Designing a nanobody against thioredoxin

The starting design is a nanobody that sits across the active-site cysteines of thioredoxin and their neighbouring loops and helices. Every structure and binding outcome here is a computed prediction, not a measurement.

Target sequence: MMVNEIKNSQQFEQQVLNSANPVFVDFWAECCGPCRSVSPVVEELSTEYDGKVDFVKINVDENGELAQKYSVFSIPTITIFKNGEVVSQKVGASTKESFKTMIDSALS

Starting nanobody: QVQLQESGGGLVQPGGSLRLSCAASGSVGRFYGAGWYRQPPGKQREWVATIWSGGTTIYADSVKGRFAISRDNAKNTVYLQMNDLKPEDTAVYYCNAQDDNGDSWGQGTQVTVSS

Predicted complex (target, then binder):
């Protein structure tokens, strides 16, 4: 698995804000059915973009302040960071192709 | 399909308190998130508070320290305790619940804060 779990704000700073690569962030929680349907798609993408994009997940129940800071009020929410800034955000489950479009835009 | 019904709104003086309730019925899945939004007169609906299934709560800056969201899983009900109410809190308050079938919304309850 190439999707790292962020457990606190220090890991978020190190692995997301200070990353040299764009970072694909999956905001999720336990018992979220749509989050589970997105998970295997994110795993496939993490393999396909290995070395180009970093992939992380953030549990909103464990990281409420991070979720609020980035306006995550519904899950799943996908957020792409580039150079420490949000460049894209998508709320709700979506297709692999939609996520690929988001990622490819951030890489261009 | 989940149906949501808000209650507890009304007219209150500045500095007063109200507790809103949001009861869920119908084909109820387990909520992994619930929240309150409000629509002030002549404005767009705005987010107020969210509670996740793990119990974590988050609040809009305008209501932090005055409002408290909670849930009672046995009653399938979400609450919003509103203290130190101000005229700018006047709005229709809507509850929202998130489950495997998507987001559900109530019909709204009016809260009016006026002297």
């Amino acid at each position: 698995m190439m999707v790292n779990e962020i457990k606190n704000s220090q890991q978020f700073e190190q692995q997301v804000l200070n990353s040299a690569n764009p970072v694909f962030v999956d905001f999720w929680a336990e018992c979220c059915g749509p989050c589970r349907s997105v998970s295997p798609v994110v795993e496939e993408l993490s393999t396909e973009y290995d070395g180009k994009v970093d992939f992380v997940k953030i549990n909103v129940d464990e990281n409420g302040e991070l979720a609020q800071k980035y306006s995550v009020f519904s899950i799943p929410t996908i957020t792409i960071f580039k150079n420490g800034e949000v460049v894209s955000q998508k709320v709700g489950a979506s297709t692999k192709e939609s996520f690929k479009t988001m990622i490819d835009s951030a890489l261009s | 399909q989940v149906q949501l019904q808000e209650s507890g709104g009304g007219l209150v003086q500045p500095g007063g308190s109200l507790r809103l309730s949001c009861a869920a019925s119908g084909s109820v899945g387990r909520f992994y998130g619930a929240g309150w939004y409000r629509q002030p007169p002549g404005k767009q609906r705005e987010w107020v508070a969210t509670i996740w299934s793990g119990g974590t709560t988050i609040y809009a800056d305008s209501v932090k320290g005055r409002f408290a969201i909670s849930r009672d899983n046995a009653k399938n009900t979400v609450y919003l305790q509103m203290n130190d109410l101000k005229p700018e809190d006047t709005a229709v308050y809507y509850c929202n619940a998130q489950d495997d079938n998507g987001d559900s919304w109530g019909q709204g309850t009016q809260v009016t804060v006026s002297s």

Numbering runs sequentially along each chain, without an antibody scheme. Binder Y32, in CDR1, rests on target C31, C32, P34 and I75. Binder W47, W52 and I58 gather around target F73, while Q98 and D100 in CDR3 supply hydrogen bonds. Replacements are always in the binder, and each mutant is compared with the baseline, the best design so far.

1. Problem: What do Y32->I, G54->P and Y59->L do together? Y32 covers the target's cysteines, and the backbones of G54 and Y59 hydrogen-bond to target D61 and Q68, respectively. Solution: They are predicted to weaken binding greatly, leaving no reliable pose. Proline may distort CDR2, or isoleucine may cover less surface than the ring.

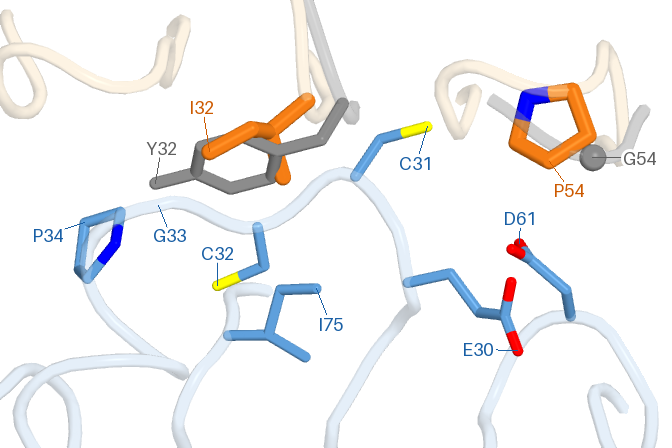
Y32->I and G54->P, with old side chains gray, new ones orange, and target residues including C31, C32 and D61 blue. Dashes in these pictures mark polar contacts in a single prediction; the text counts only contacts that most of the models share.

2. Problem: How do Y32->L, S53->I and D100->G fare? Y32 lies on the cysteine patch, S53 grazes target E30 and D61, and D100 bonds to the backbone of target G33. Solution: Predicted affinity decreases sharply, and the binder's placement is uncertain. Losing the ring, losing the hydrogen bond or crowding position 53 could each contribute.

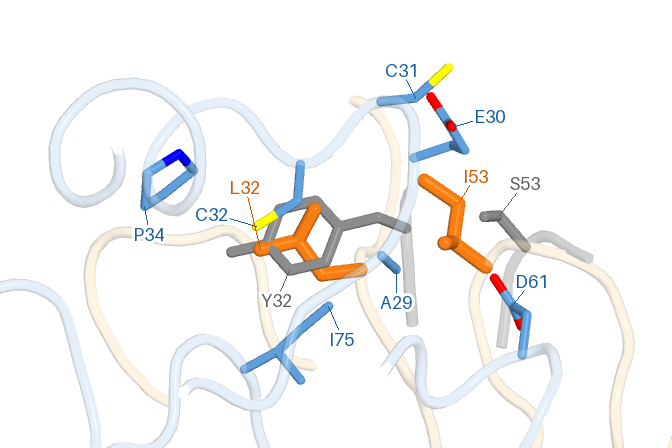
Y32->L and S53->I near target E30, C32, P34 and D61.

3. Problem: Does G55->N matter, given that this CDR2 glycine only brushes target D61? Solution: It is predicted to be harmless but no improvement, so the baseline stays. Asparagine also just brushes D61, suggesting that the position is peripheral.

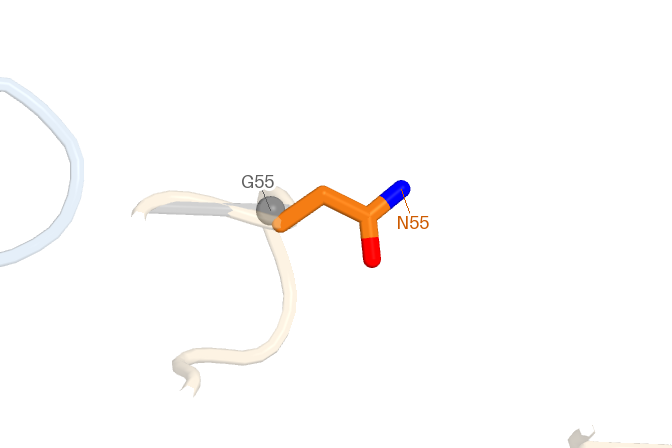
G55->N, with no target residue close enough to draw.

4. Problem: What about G54->S, Q98->K and D100->A? G54 bonds to target D61, Q98 to target S74 and the F73 and I75 backbones, and D100 to target G33. Solution: This mutant comes out behind in the prediction, without a dependable pose. Lysine and alanine probably cannot reproduce the CDR3 hydrogen bonds.

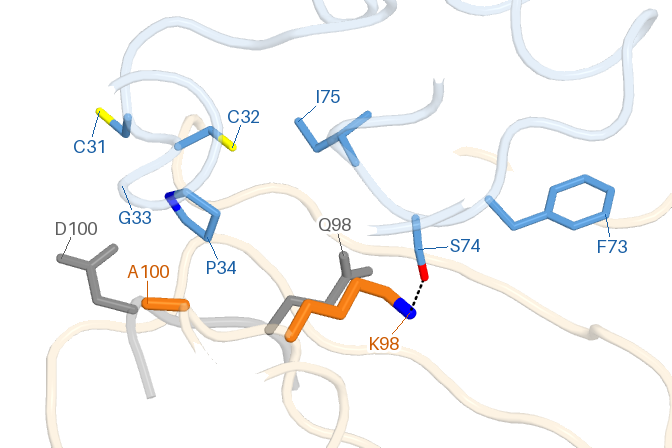
Q98->K and D100->A near target G33, F73, S74 and I75.

5. Problem: W52 presses on target V60, D61, F73, S74 and I75. What does W52->M do alone? Solution: It is predicted to be very harmful, and no clear pose emerges. Methionine is hydrophobic but slim and flexible, so this largely nonpolar patch may need a rigid ring.

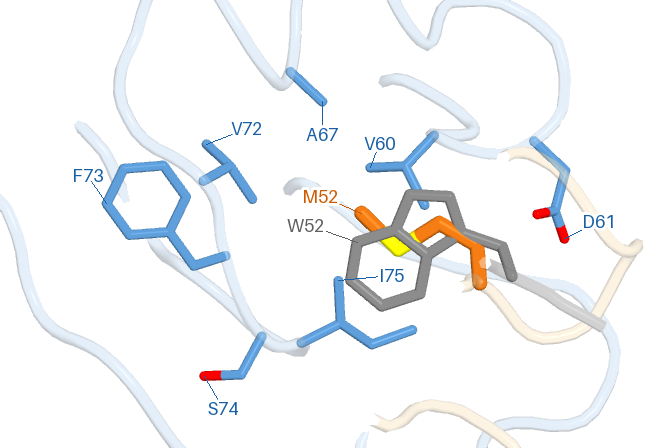
W52->M among target V60, F73, S74 and I75.

6. Problem: What follows from R30->Y, W52->F and G54->N? R30 has no lasting partner, W52 covers the patch around target F73, and G54 bonds to target D61. Solution: Predicted affinity increases, and all three enter the baseline. In a shifted pose, Y30 meets target P34, while F52 keeps most of the patch, trading target D61 for V72. N54 bonds to the target's E30 backbone and touches its cysteines and I75. Binder Y32 gains a backbone bond with target I75, though T56 loses its bond to target D61. The smaller ring may allow this reseating, but no replacement is isolated.

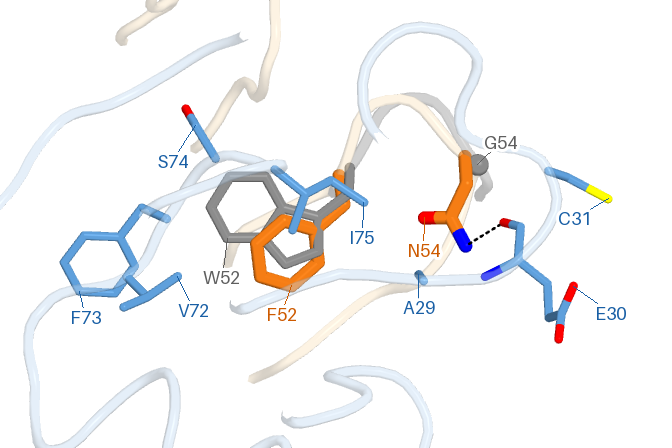
W52->F and G54->N near target E30, C31, F73 and I75, with the old binder laid onto the new pose.

7. Problem: How do Y32->L, G33->N and T50->S compare? Y32 now touches target P34, S74, I75, V91 and G92, binder G33 bonds through its backbone to target S74, and T50 rests on target F73. Solution: The mutant falls far behind in the prediction and cannot be placed reliably. Leucine may cover too little, and binder position 33 may lack room for a side chain.

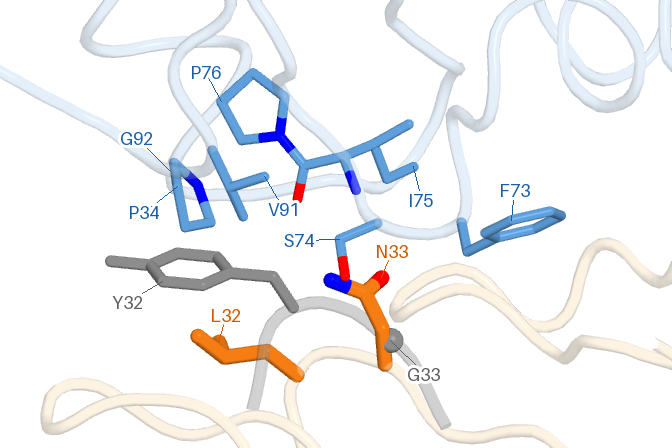
Y32->L and G33->N near target P34, S74 and I75, with the mutant laid onto the earlier pose.

8. Problem: What happens with G33->D, F52->V and I58->F? Binder G33 bonds to target S74, F52 covers the nonpolar patch, and I58 skims target G64 and Q68. Solution: The set is predicted to weaken binding severely, with no trustworthy pose. Losing the ring at 52 is a plausible cause, as with methionine, though the other replacements may contribute.

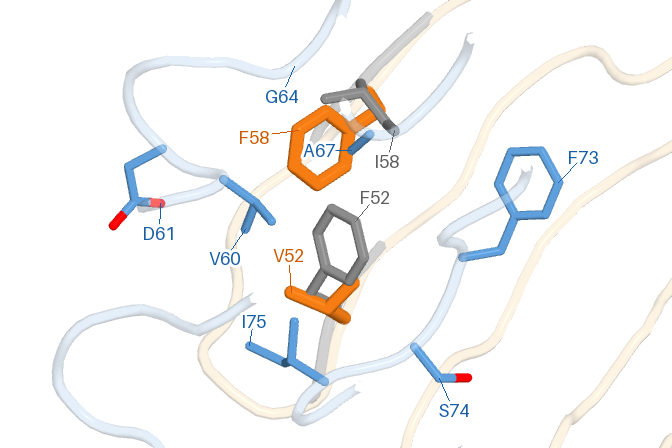
F52->V and I58->F near target V60, G64 and F73, with the mutant laid onto the earlier pose.

9. Problem: What do Y30->F, F52->Y and S53->T bring? Y30 touches target P34, F52 sits by target V60 and F73, and S53 grazes target C32 and I75. Solution: Predicted affinity decreases steeply, and the pose is unresolved. Although the changes are conservative, an extra hydroxyl at 52 or methyl at 53 may not fit.

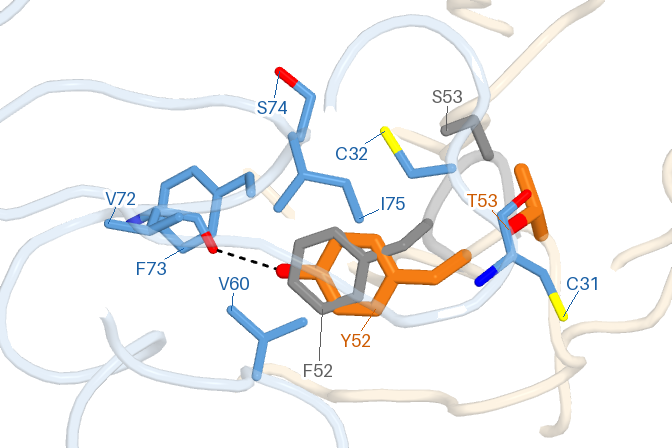
F52->Y and S53->T near target C32, V60, F73 and I75.

10. Problem: Where do T50->V, N54->G and Q98->E lead? T50 touches target F73, N54 engages target E30, C31, C32 and I75, and Q98 bonds to target S74. Solution: They are predicted to strengthen binding and are carried forward. The pose shifts again: V50 rests on target F73, the restored G54 bonds to target D61, and E98 keeps the S74 bond. Binder Y30 moves to target C31, T56 bonds to the target's V60 backbone, and Y32 loses its backbone bond. Valine may suit the phenyl ring better than polar threonine, but the credit cannot be divided.

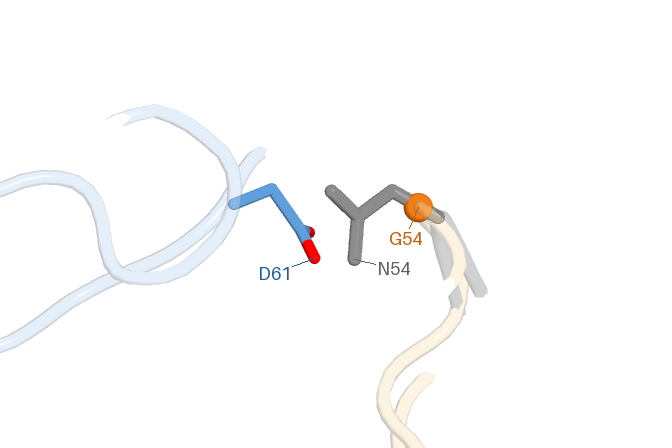
N54->G beside target D61, with the old binder laid onto the new pose.

11. Problem: What is the effect of Y30->I, Y32->F and F52->W? Y30 touches target C31, Y32 target C32, P34 and I75, and F52 target V60, F73 and I75. Solution: The combination is predicted to be very harmful. F32 and W52 keep their predecessors' partners, but I30 has no steady contact, binder K64 leaves target Q68, and T56 moves its bond from target V60 to D61. These modest changes do not fully explain so large a drop.

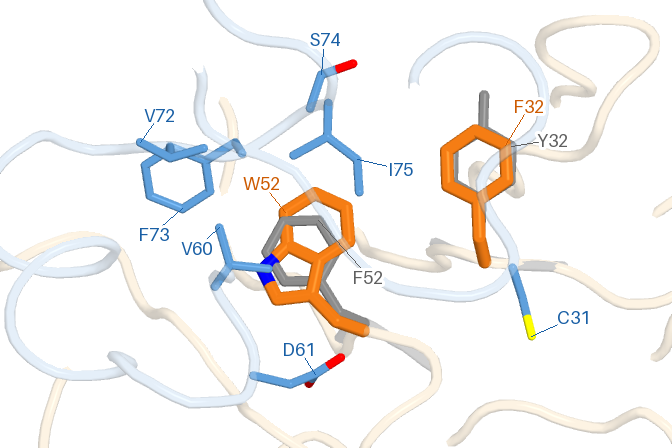
F52->W and Y32->F near target C31, V60, F73 and I75.

12. Problem: S53 makes only glancing contact with target E30 and D61. Does S53->G matter? Solution: It is predicted to be helpful and joins the baseline. G53 only skims target D61, but binder T56 now nestles against target V60. Glycine may let CDR2 settle closer, which would make the benefit indirect.

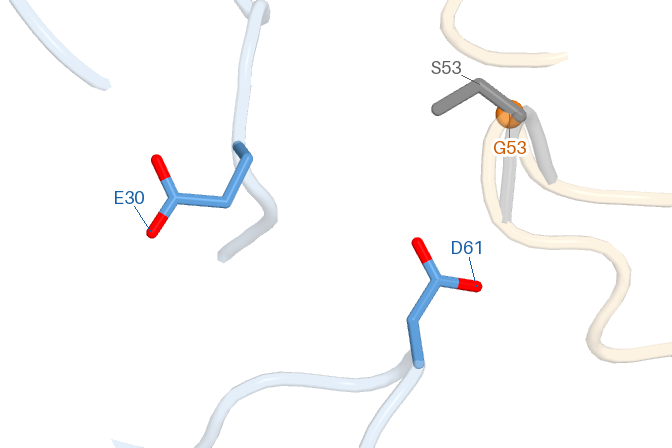
S53->G beside target E30 and D61.

13. Problem: How do F52->W, G55->S and Y59->L perform? F52 covers the nonpolar patch, G55 brushes target D61, and the Y59 backbone bonds to target Q68. Solution: The prediction puts this mutant far behind, with no settled pose. Tryptophan fits the starting design, so it may suit the remodelled loop less well, or the other replacements may be responsible.

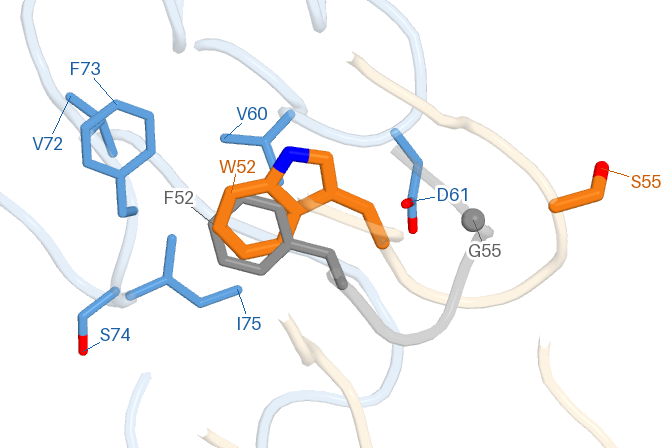
F52->W and G55->S near target V60, D61 and F73.

14. Problem: What comes of Y32->R, V50->I and G54->K? Y32 lies on target C32, P34 and I75, V50 touches target F73, and G54 bonds to target D61. Solution: Predicted affinity decreases greatly, and the binder finds no convincing position. Arginine may bring an unwelcome charge to a nonpolar surface, and the other larger side chains may crowd CDR2.

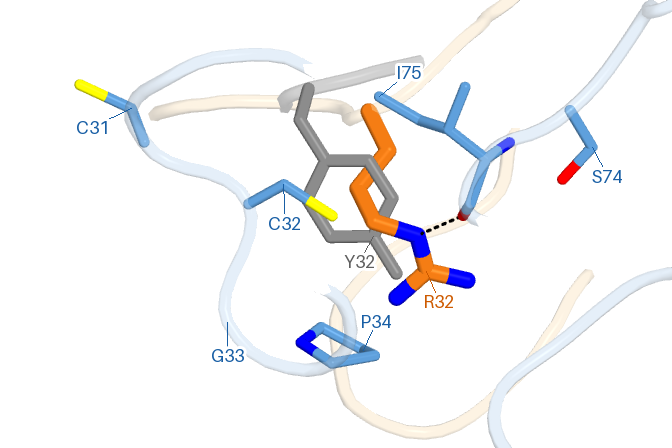
Y32->R near target C31, C32, P34 and I75.

15. Problem: What about G54->F, I58->V and D100->Y? G54 bonds to target D61, I58 leans on target A67 and Q68, and D100 bonds to target G33 and forms a salt bridge with target R36. Solution: These are predicted to weaken binding substantially, leaving the pose in doubt. Tyrosine cannot keep the charge pair, which may be part of the reason.

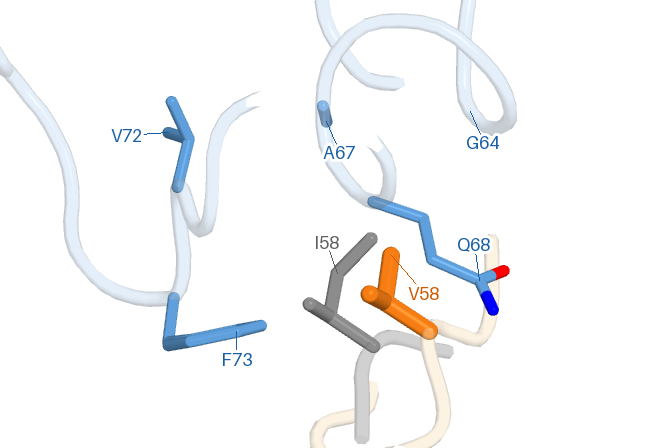
I58->V near target G64, A67, Q68 and F73.

16. Problem: How do Y30->F, V50->M and Y59->F turn out? Y30 touches target C31, V50 touches target F73, and the Y59 backbone bonds to target Q68. Solution: The mutant comes out far behind in the prediction, without a credible pose. Methionine may be too long beside F73, or the lost hydroxyls may matter in ways the contacts do not show.

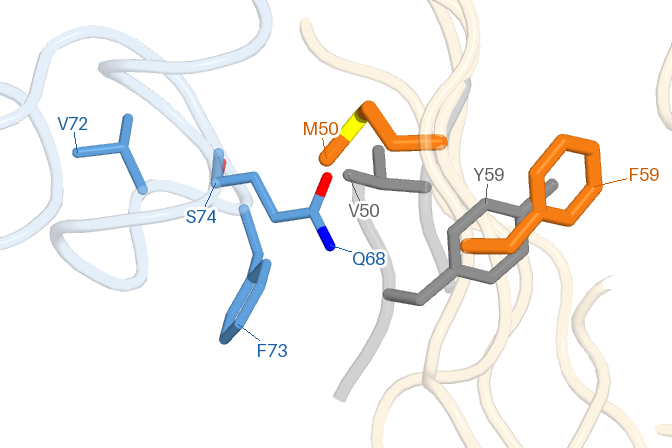
V50->M and Y59->F near target Q68, V72, F73 and S74.

The best design is mutant 12, carrying R30->Y, T50->V, W52->F, S53->G and Q98->E. It is far ahead of the start in the prediction, and its interface is modelled with confidence.

Final nanobody: QVQLQESGGGLVQPGGSLRLSCAASGSVGYFYGAGWYRQPPGKQREWVAVIFGGGTTIYADSVKGRFAISRDNAKNTVYLQMNDLKPEDTAVYYCNAEDDNGDSWGQGTQVTVSS

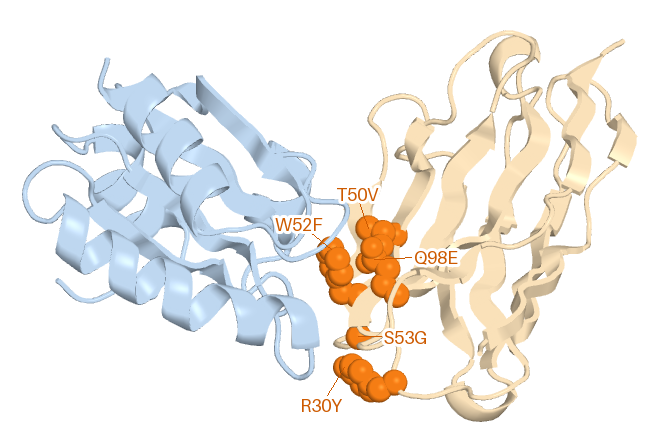
The final complex, with the target pale blue, the binder pale orange and side chains that differ from the start as orange spheres.

What, then, does thioredoxin want from a binder? The predictions favor aromatic rings on two neighbouring patches. Binder Y30 and Y32 cover the target's cysteine region, while F52 covers target V60, F73, S74 and I75, with binder W47 and a compact V50 also against F73. Only at position 52 is removing the ring tested alone.

Around this core, the predictions favor a CDR2 turn with glycines at 53 and 54, and T56 hydrogen-bonding to target V60 and D61. Binder I58, K64 and the Y59 backbone meet target Q68. In CDR3, acidic E98 bonds to target S74, and D100 pairs with target G33 and R36.

The predictions disfavor a nonaromatic residue at 52. Mutants that replace Y32, remove D100, or enlarge binder position 33 or 53 also fall behind, although those warnings all come from combined replacements.